The target was an N-acetyltransferase domain-containing protein.

Target sequence: MYLESRYAQNSPFDADKCAGLARDLITSPAGCVLVVEKDDRVIGWLAGGIAEQWFSRQLMAFEYGLFIAPEHRGGSAGPRLAKSFICWAEEHGAALINMGITTGVHEQRTGELYSRLGLSRTGLLYSKEV

Starting binder: DEDYRIIIVKLDKDSDSDSESAISKLLAVLAFLIAYAGSNSGISPEEFRRRVRRVKREFKEIIEELLQ

The predicted pose of the binder on its target:
Amino acid sequence: MYLESRYAQNSPFDADKCAGLARDLITSPAGCVLVVEKDDRVIGWLAGGIAEQWFSRQLMAFEYGLFIAPEHRGGSAGPRLAKSFICWAEEHGAALINMGITTGVHEQRTGELYSRLGLSRTGLLYSKEV
Amino acid sequence: DEDYRIIIVKLDKDSDSDSESAISKLLAVLAFLIAYAGSNSGISPEEFRRRVRRVKREFKEIIEELLQ
């Protein structure tokens, strides 16, 4: 749940900005918004995209957030969303796929999921609130 | 798992039926975002629900403008 992540703790939520980003992602071929449904109800989502790195024409895919409704956590919804995004990124030519541990609450379980999907932990993120 | 469906949400200006489905799914995503943001700010459940309804209406108008 990225709203409860370190980003949410240090950065106020802006609904208008999130709506604009979501609109951009669903209209652009470089954007990806995935939803998972059960019984015709959306129970989770993942949003991300793909772009050139600032120093290279190499494409990097990245995720903005992954959310699963609490009653559906621990099942296959999260893994299937993440796998679908990885497949999407590979199909769109990503040379690198960056997915962070953004939920904050279950960092160990998320890291285990990403490792099983073929990602490796590559570093630590440091931040300073100013 | 056959009970879960993964759907990519895309907006196609040339298709009204696809657009209605995309609007519905985007509203669900944004409602989840708003629900969690509100719950972390210490607001009452009643005020939280009022915020969700208001933002859903505002997002719907923005998304519908994209379809025009």
């Amino acid at each position: 749940m990225y709203l409860e992540s370190r980003y949410a703790q240090n950065s106020p939520f802006d609904a208008d900005k999130c709506a604009g980003l979501a609109r951009d992602l669903i209209t652009s071929p470089a954007g990806c918004v995935l939803v998972v449904e059960k019984d015709d109800r959306v129970i989770g989502w993942l949003a991300g995209g793909i772009a050139e790195q600032w120093f290279s024409r190499q494409l990097m895919a990245f995720e903005y957030g992954l959310f699963i409704a609490p009653e559906h956590r621990g099942g296959s919804a999260g893994p299937r969303l993440a796998k679908s995004f990885i497949c999407w990124a590979e199909e769109h030519g990503a040379a690198l796929i960056n997915m962070g541990i953004t939920t904050g609450v279950h960092e160990q379980r998320t890291g285990e999921l990403y490792s099983r999907l073929g990602l490796s932990r590559t570093g630590l993120l440091y931040s300073k609130e100013v | 798992d056959e009970d879960y469906r993964i759907i990519i949400v895309k907006l196609d200006k040339d298709s009204d039926s696809d657009s209605e489905s995309a609007i519905s799914k985007l509203l669900a995503v944004l409602a989840f975002l708003i629900a969690y943001a509100g719950s972390n700010s210490g607001i009452s459940p009643e005020e939280f629900r009022r915020r969700v309804r208001r933002v859903k209406r505002e997002f719907k108008e923005i998304i519908e403008e994209l379809l025009q």

All structures and binding outcomes here were computed rather than measured.

## Mutant 1: Lys10Arg

Placed in the starting binder, Lys10Arg seemed to favor binding in the prediction. This loop lysine had hydrogen-bonded to the backbone of target Ser28 and Gly31. Arginine kept those bonds, added others to Leu25, Ile26 and Thr27, and lay against Ile26, probably because its broad guanidinium group can reach several carbonyls at once. This became the baseline.

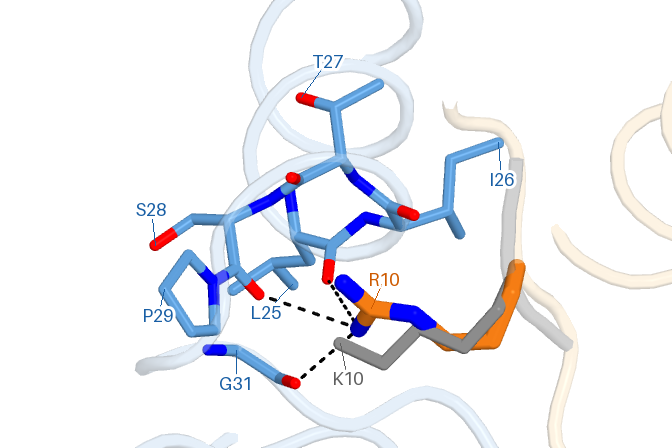
Lys10Arg, with the old side chain gray, the new one orange, and target Leu25 through Pro29 and Gly31 blue. Each close-up shows one of several predicted models, with close polar atoms joined by dashes; some don't hold up in repeat predictions, and the text doesn't count them.

## Mutant 2: Ile6Trp/Ile8Tyr/Asn40Gln/Pro45His

With these mutations, the binder was predicted to hold the target less firmly, and no reliable pose emerged. The strand isoleucines had covered target Leu34, Val36, Arg80 and Leu81. Aromatic rings may have been too bulky there, though the loop and helix substitutions could also have contributed.

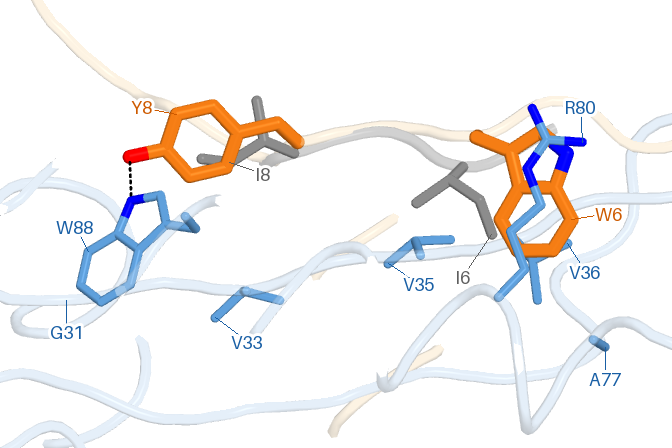
Ile6Trp/Ile8Tyr with target Val33, Val35, Val36, Arg80 and Trp88.

## Mutant 3: Tyr4Arg

The computed verdict on Tyr4Arg was a severely impaired binder, which could not be placed with confidence. Just before the strand, the tyrosine had nestled among target Val36, Lys38, Ile43, Ser76 and Ala77 and hydrogen-bonded to His72. A flexible, charged chain presumably could not replace that ring.

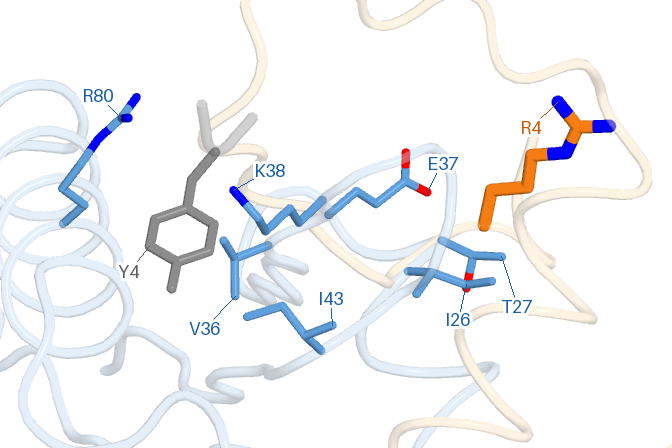
Tyr4Arg laid onto the earlier pose, with target Val36, Lys38, Ile43 and Arg80.

## Mutant 4: Tyr4Gly/Val29Ala/Phe32Asn/Ile62Tyr

Under this combination, predicted affinity fell and the pose became uncertain. Glycine removed the Tyr4 ring, while the first helix gave up Val29 and Phe32, both previously against target Trp45. Lost hydrophobic surface was a likely cause, but no mutation could be singled out.

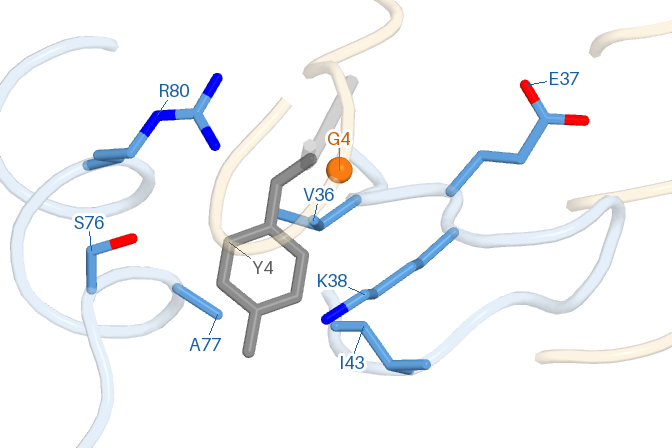
Tyr4Gly with target Val36, Lys38, Ile43, Ser76 and Ala77.

## Mutant 5: Tyr36Leu

In the model, Tyr36Leu appeared unfavorable to binding. From the first helix, tyrosine had reached target Phe67, Arg73 and Val105, hydrogen-bonding to the arginine. Leucine made no lasting contact, probably because it is shorter and lacks the hydroxyl.

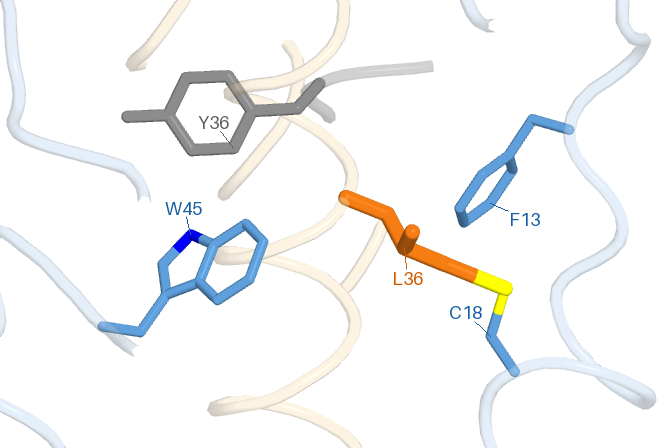
Tyr36Leu with target Phe13, Cys18 and Trp45, the old binder laid onto the new pose.

## Mutant 6: Leu26Tyr

With Leu26Tyr, the modelled grip weakened. This first-helix leucine had rested on target Ala22 and Ile26, whereas tyrosine found no stable partner. The pose shifted and binder Lys25 lost its salt bridge to target Glu37, suggesting that the larger, more polar side chain fitted poorly.

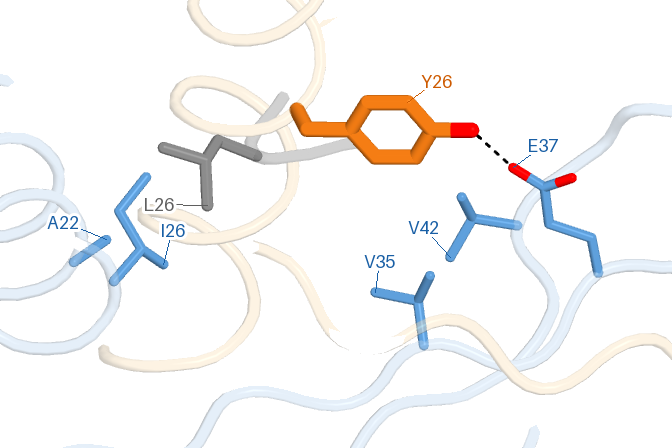
Leu26Tyr with target Ala22, Ile26, Val35 and Glu37.

## Mutant 7: Ile6His/Ile8Met/Ala28Met/Ile34Met

This mutant was predicted to be a much poorer binder and had no dependable pose. Histidine brought polarity to the strand beside target Val36 and Leu81, and methionine added bulk where binder Ala28 had met target Val42. Either might have hurt, as might replacing the isoleucines facing target Leu34 and Phe13.

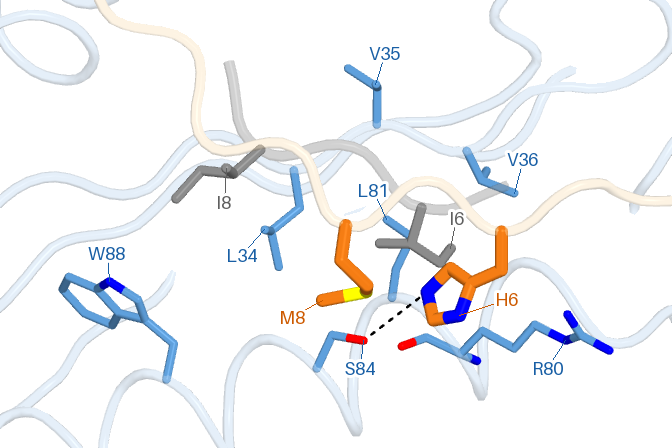
Ile6His/Ile8Met with target Leu34, Val36, Arg80 and Leu81.

## Mutant 8: Ser41Thr/Ile62Tyr

Under Ser41Thr/Ile62Tyr, predicted affinity rose sharply. On the second helix, Ile62 had only grazed target Asp16; tyrosine hydrogen-bonded to it and leaned on Ala19. Binder Leu30 and Leu66 also gained contacts with target Ala15 and Arg23, respectively. Loop residue Thr41 merely brushed target Met1, so the tyrosine looked the likelier contributor, although it was never tested alone. Both mutations entered the baseline.

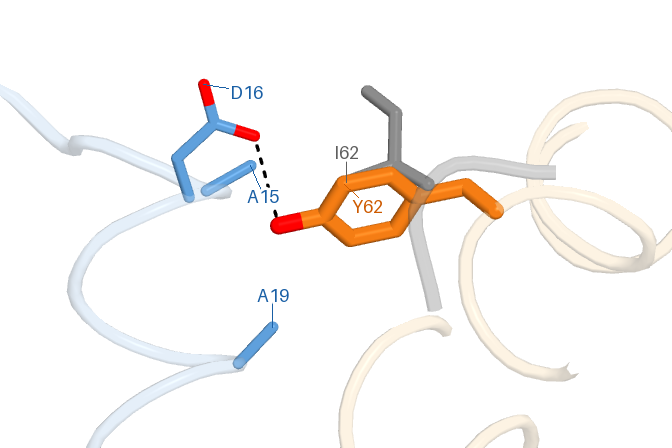
Ile62Tyr with target Ala15, Asp16 and Ala19.

## Mutant 9: Arg51Asn

In the new baseline, Arg51Asn seemed highly unfavorable to predicted binding. This second-helix arginine had no persistent target contact, and asparagine only skimmed target Phe13. Some first-helix packing was lost, but the contacts did not explain so large an effect.

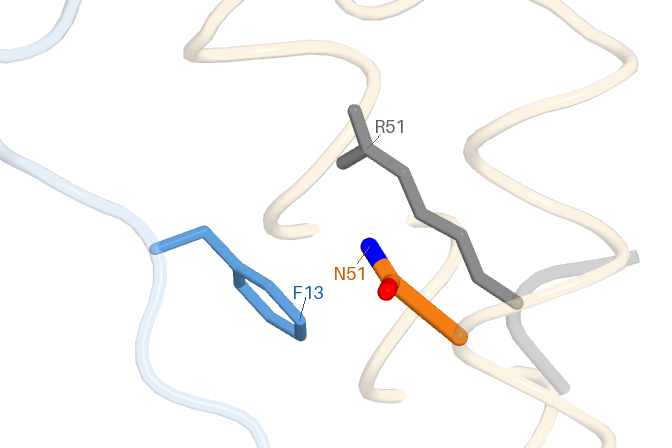
Arg51Asn with target Phe13, the old binder superposed on the new pose.

## Mutant 10: Leu30Lys

With Leu30Lys, the binder was expected to hold on far less firmly. Leucine had lain against target Ala15 and Ala19, and lysine kept neither contact, plausibly because alanines offer a charge no partner. Binder Tyr62 also lost its hydrogen bond to target Asp16.

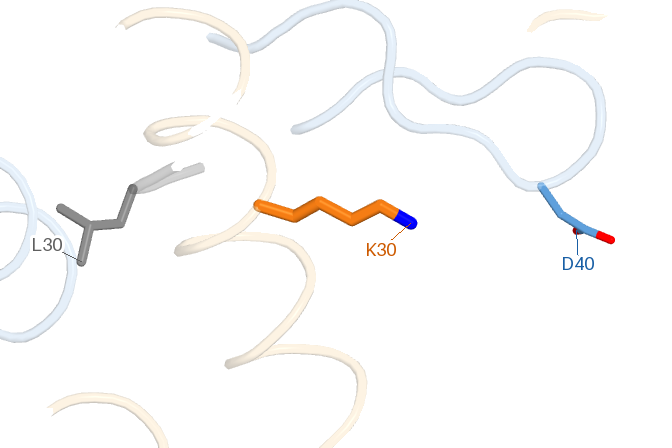
Leu30Lys with target Asp40, the old binder laid onto the new pose.

## Mutant 11: Leu26Phe/Leu66Ile

The predicted verdict here was a greatly weakened binder. Phe26 retained the contact with target Ala22 and added Ile26. Near the end of the second helix, however, Leu66 had covered target Ala19 and Arg23, while beta-branched isoleucine scarcely reached Arg23. That loss, or the bulk of the new ring, may have been responsible.

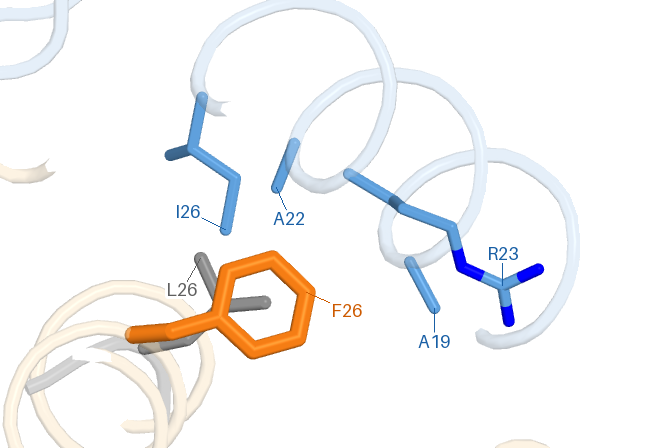
Leu26Phe with target Ala19, Ala22, Arg23 and Ile26.

## Mutant 12: Ile8Val/Lys25Arg/Val29Ala/Leu66Glu

Under these mutations, computed affinity dropped steeply. Val8, Arg25 and Ala29 kept their predecessors' partners, but Glu66 left target Ala19 and Arg23 without forming a salt bridge. Nonpolar packing seemed more useful there than an opposite charge, though shrinking binder residues 8 and 29 may also have mattered.

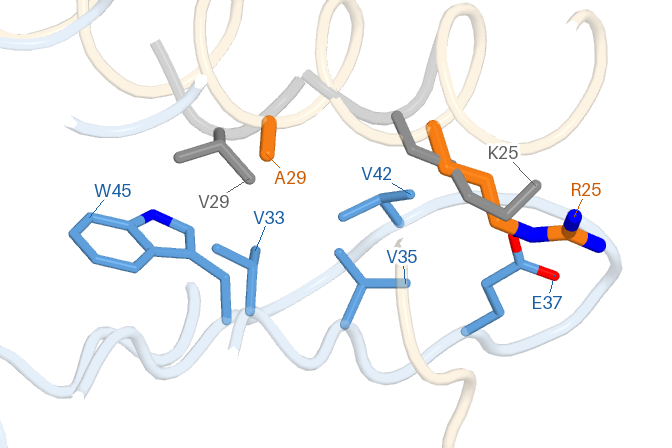
Lys25Arg/Val29Ala with target Val35, Glu37, Val42 and Trp45.

## Mutant 13: Val29Ala/Pro45Lys

This pair appeared very unfavorable to binding in the model. Alanine hardly reached target Trp45, on which valine had rested, and lysine lost the second-helix proline's contact with target Glu71. Either loss could have contributed.

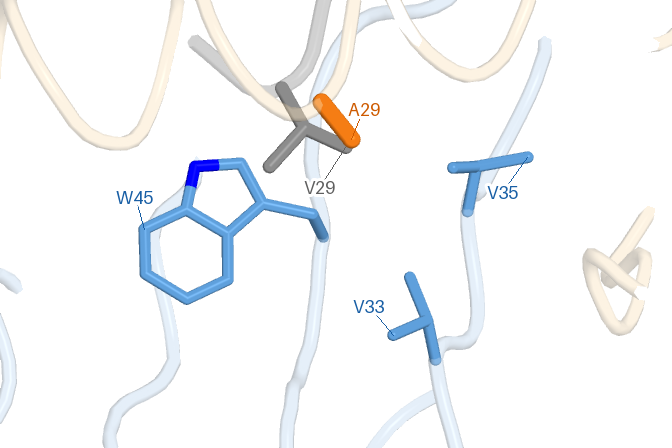
Val29Ala with target Val33, Val35 and Trp45.

## Mutant 14: Asn40Arg

With Asn40Arg, the predicted hold was much weaker. This loop position merely traded a glancing contact with target Glu4 for one with Gln9. The pose moved, however, and binder Phe32 came away from target Gly44 and Trp45, so the damage was probably indirect.

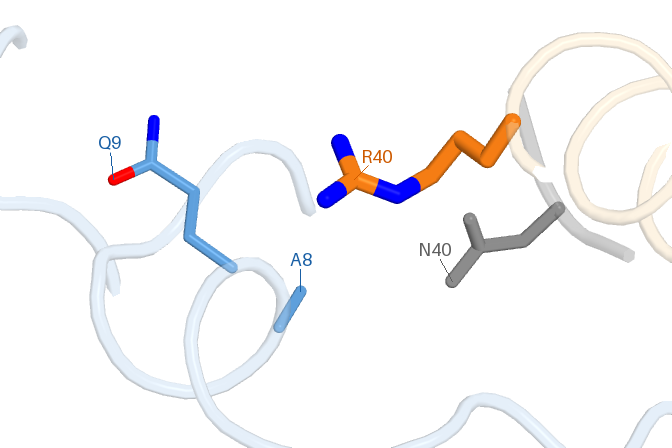
Asn40Arg with target Ala8 and Gln9, the old binder superposed on the new pose.

## Mutant 15: Asp3Glu/Tyr4Trp/Val9Met/Leu33Val

The calculation returned a badly impaired binder with no trustworthy pose. Tyr4 and Val9, the latter set among target Ile26, Val33 and Val35, may have had no room to grow. Shortening Leu33 could also have weakened packing on target Phe13, Cys18, Trp45 and Phe67.

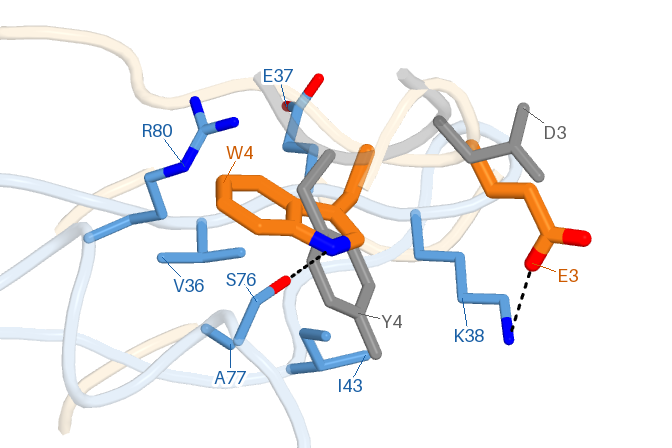
Asp3Glu/Tyr4Trp with target Val36, Glu37, Lys38 and Ile43.

## Mutant 16: Glu2Lys/Ile6Val/Lys25Arg/Phe32Leu

Under this set, predicted affinity rose. Val6 kept isoleucine's partners, Arg25 preserved the salt bridge to target Glu37, and Lys2 came just within reach of target Arg80. Leu32 stayed on target Val42, Ile43 and Trp45 while exchanging Gly44 and Ala69 for Phe67. The interface chemistry was largely conserved, and no single mutation could be credited. All four joined the baseline.

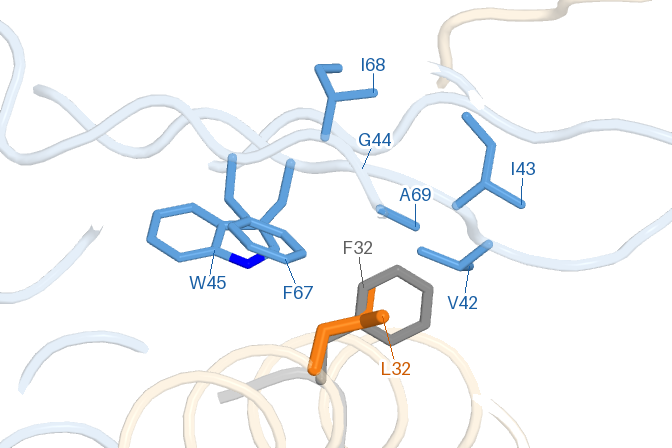
Phe32Leu with target Val42, Ile43, Trp45 and Phe67.

## Mutant 17: Ile34Asp/Leu66Gln

Placed in that baseline, this pair seemed strongly detrimental to modelled binding. Ile34 had covered target Tyr7, Phe13 and Ala15, but aspartate only grazed Phe13. Gln66 lost target Ala19 and Arg23, and the pose shifted. Both patches apparently preferred nonpolar partners.

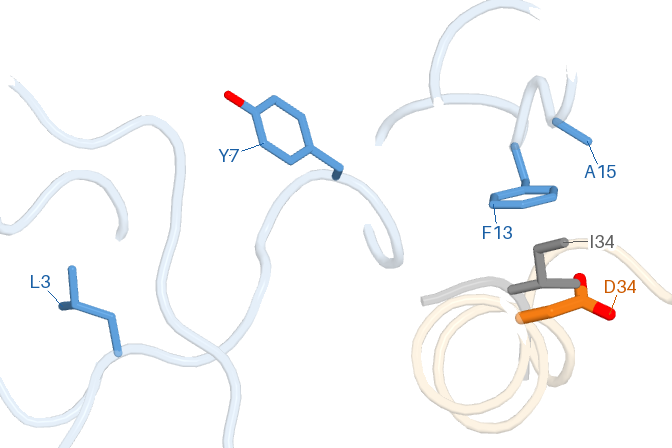
Ile34Asp with target Leu3, Tyr7, Phe13 and Ala15.

## Mutant 18: Asn40Arg/Arg51Asn

With both mutations, the binder was predicted to grip far less firmly, as it had with each alone. Neither original residue consistently touched the target; Arg40 now brushed target Leu3 and Gln9, while Asn51 stayed unengaged. Binder Arg10 lost its hold on target Ile26, for reasons the local contacts did not reveal.

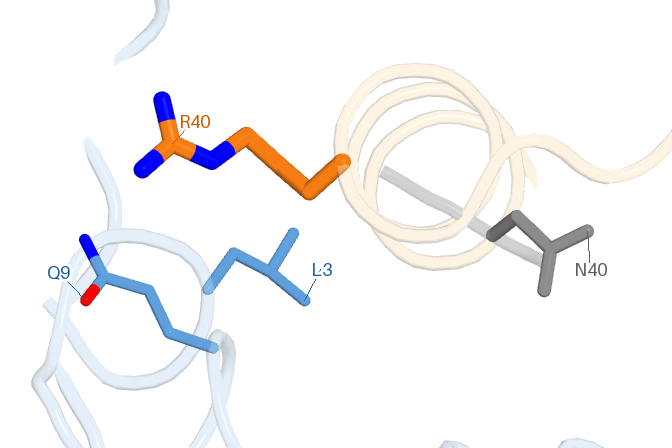
Asn40Arg with target Leu3 and Gln9, the old binder laid onto the new pose.

## The resulting design

Mutant 16 was the best overall, with a confidently modelled interface and far better predicted binding than the start. It carried Glu2Lys/Ile6Val/Lys10Arg/Lys25Arg/Phe32Leu/Ser41Thr/Ile62Tyr.

Final sequence: DKDYRVIIVRLDKDSDSDSESAISRLLAVLALLIAYAGSNTGISPEEFRRRVRRVKREFKEYIEELLQ

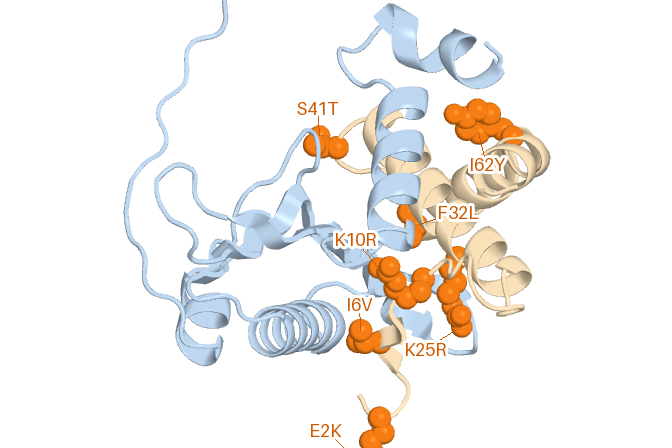
The final complex, target pale blue and binder pale orange, with side chains changed from the start as orange spheres.

## What the predictions favored

The predictions favored a binder strand paired with the backbone of target Val33, Val35 and Glu37, with branched aliphatic side chains at binder positions 6 through 9. Tyr4 anchored one end near target His72, and Arg10 held the other through the backbone around target Ile26.

On the first helix, they favored a positive charge at 25 facing target Glu37, then aliphatic residues at 26, 28, 29, 30 and 32 through 34 across target Phe13, Ala19, Ile26, Val42 and Trp45, with Tyr36 against target Phe67. The second helix did best with Tyr62 bonded to target Asp16 and Leu66 on target Ala19 and Arg23.

They argued against replacing Tyr4 or Tyr36 and against charged or polar residues on the hydrophobic face. Enlarging the strand residues, putting aromatics at 26 and trimming Val29 also fared poorly, though mostly in combinations. Asn40 and Arg51 were best left alone, despite making little contact with the target.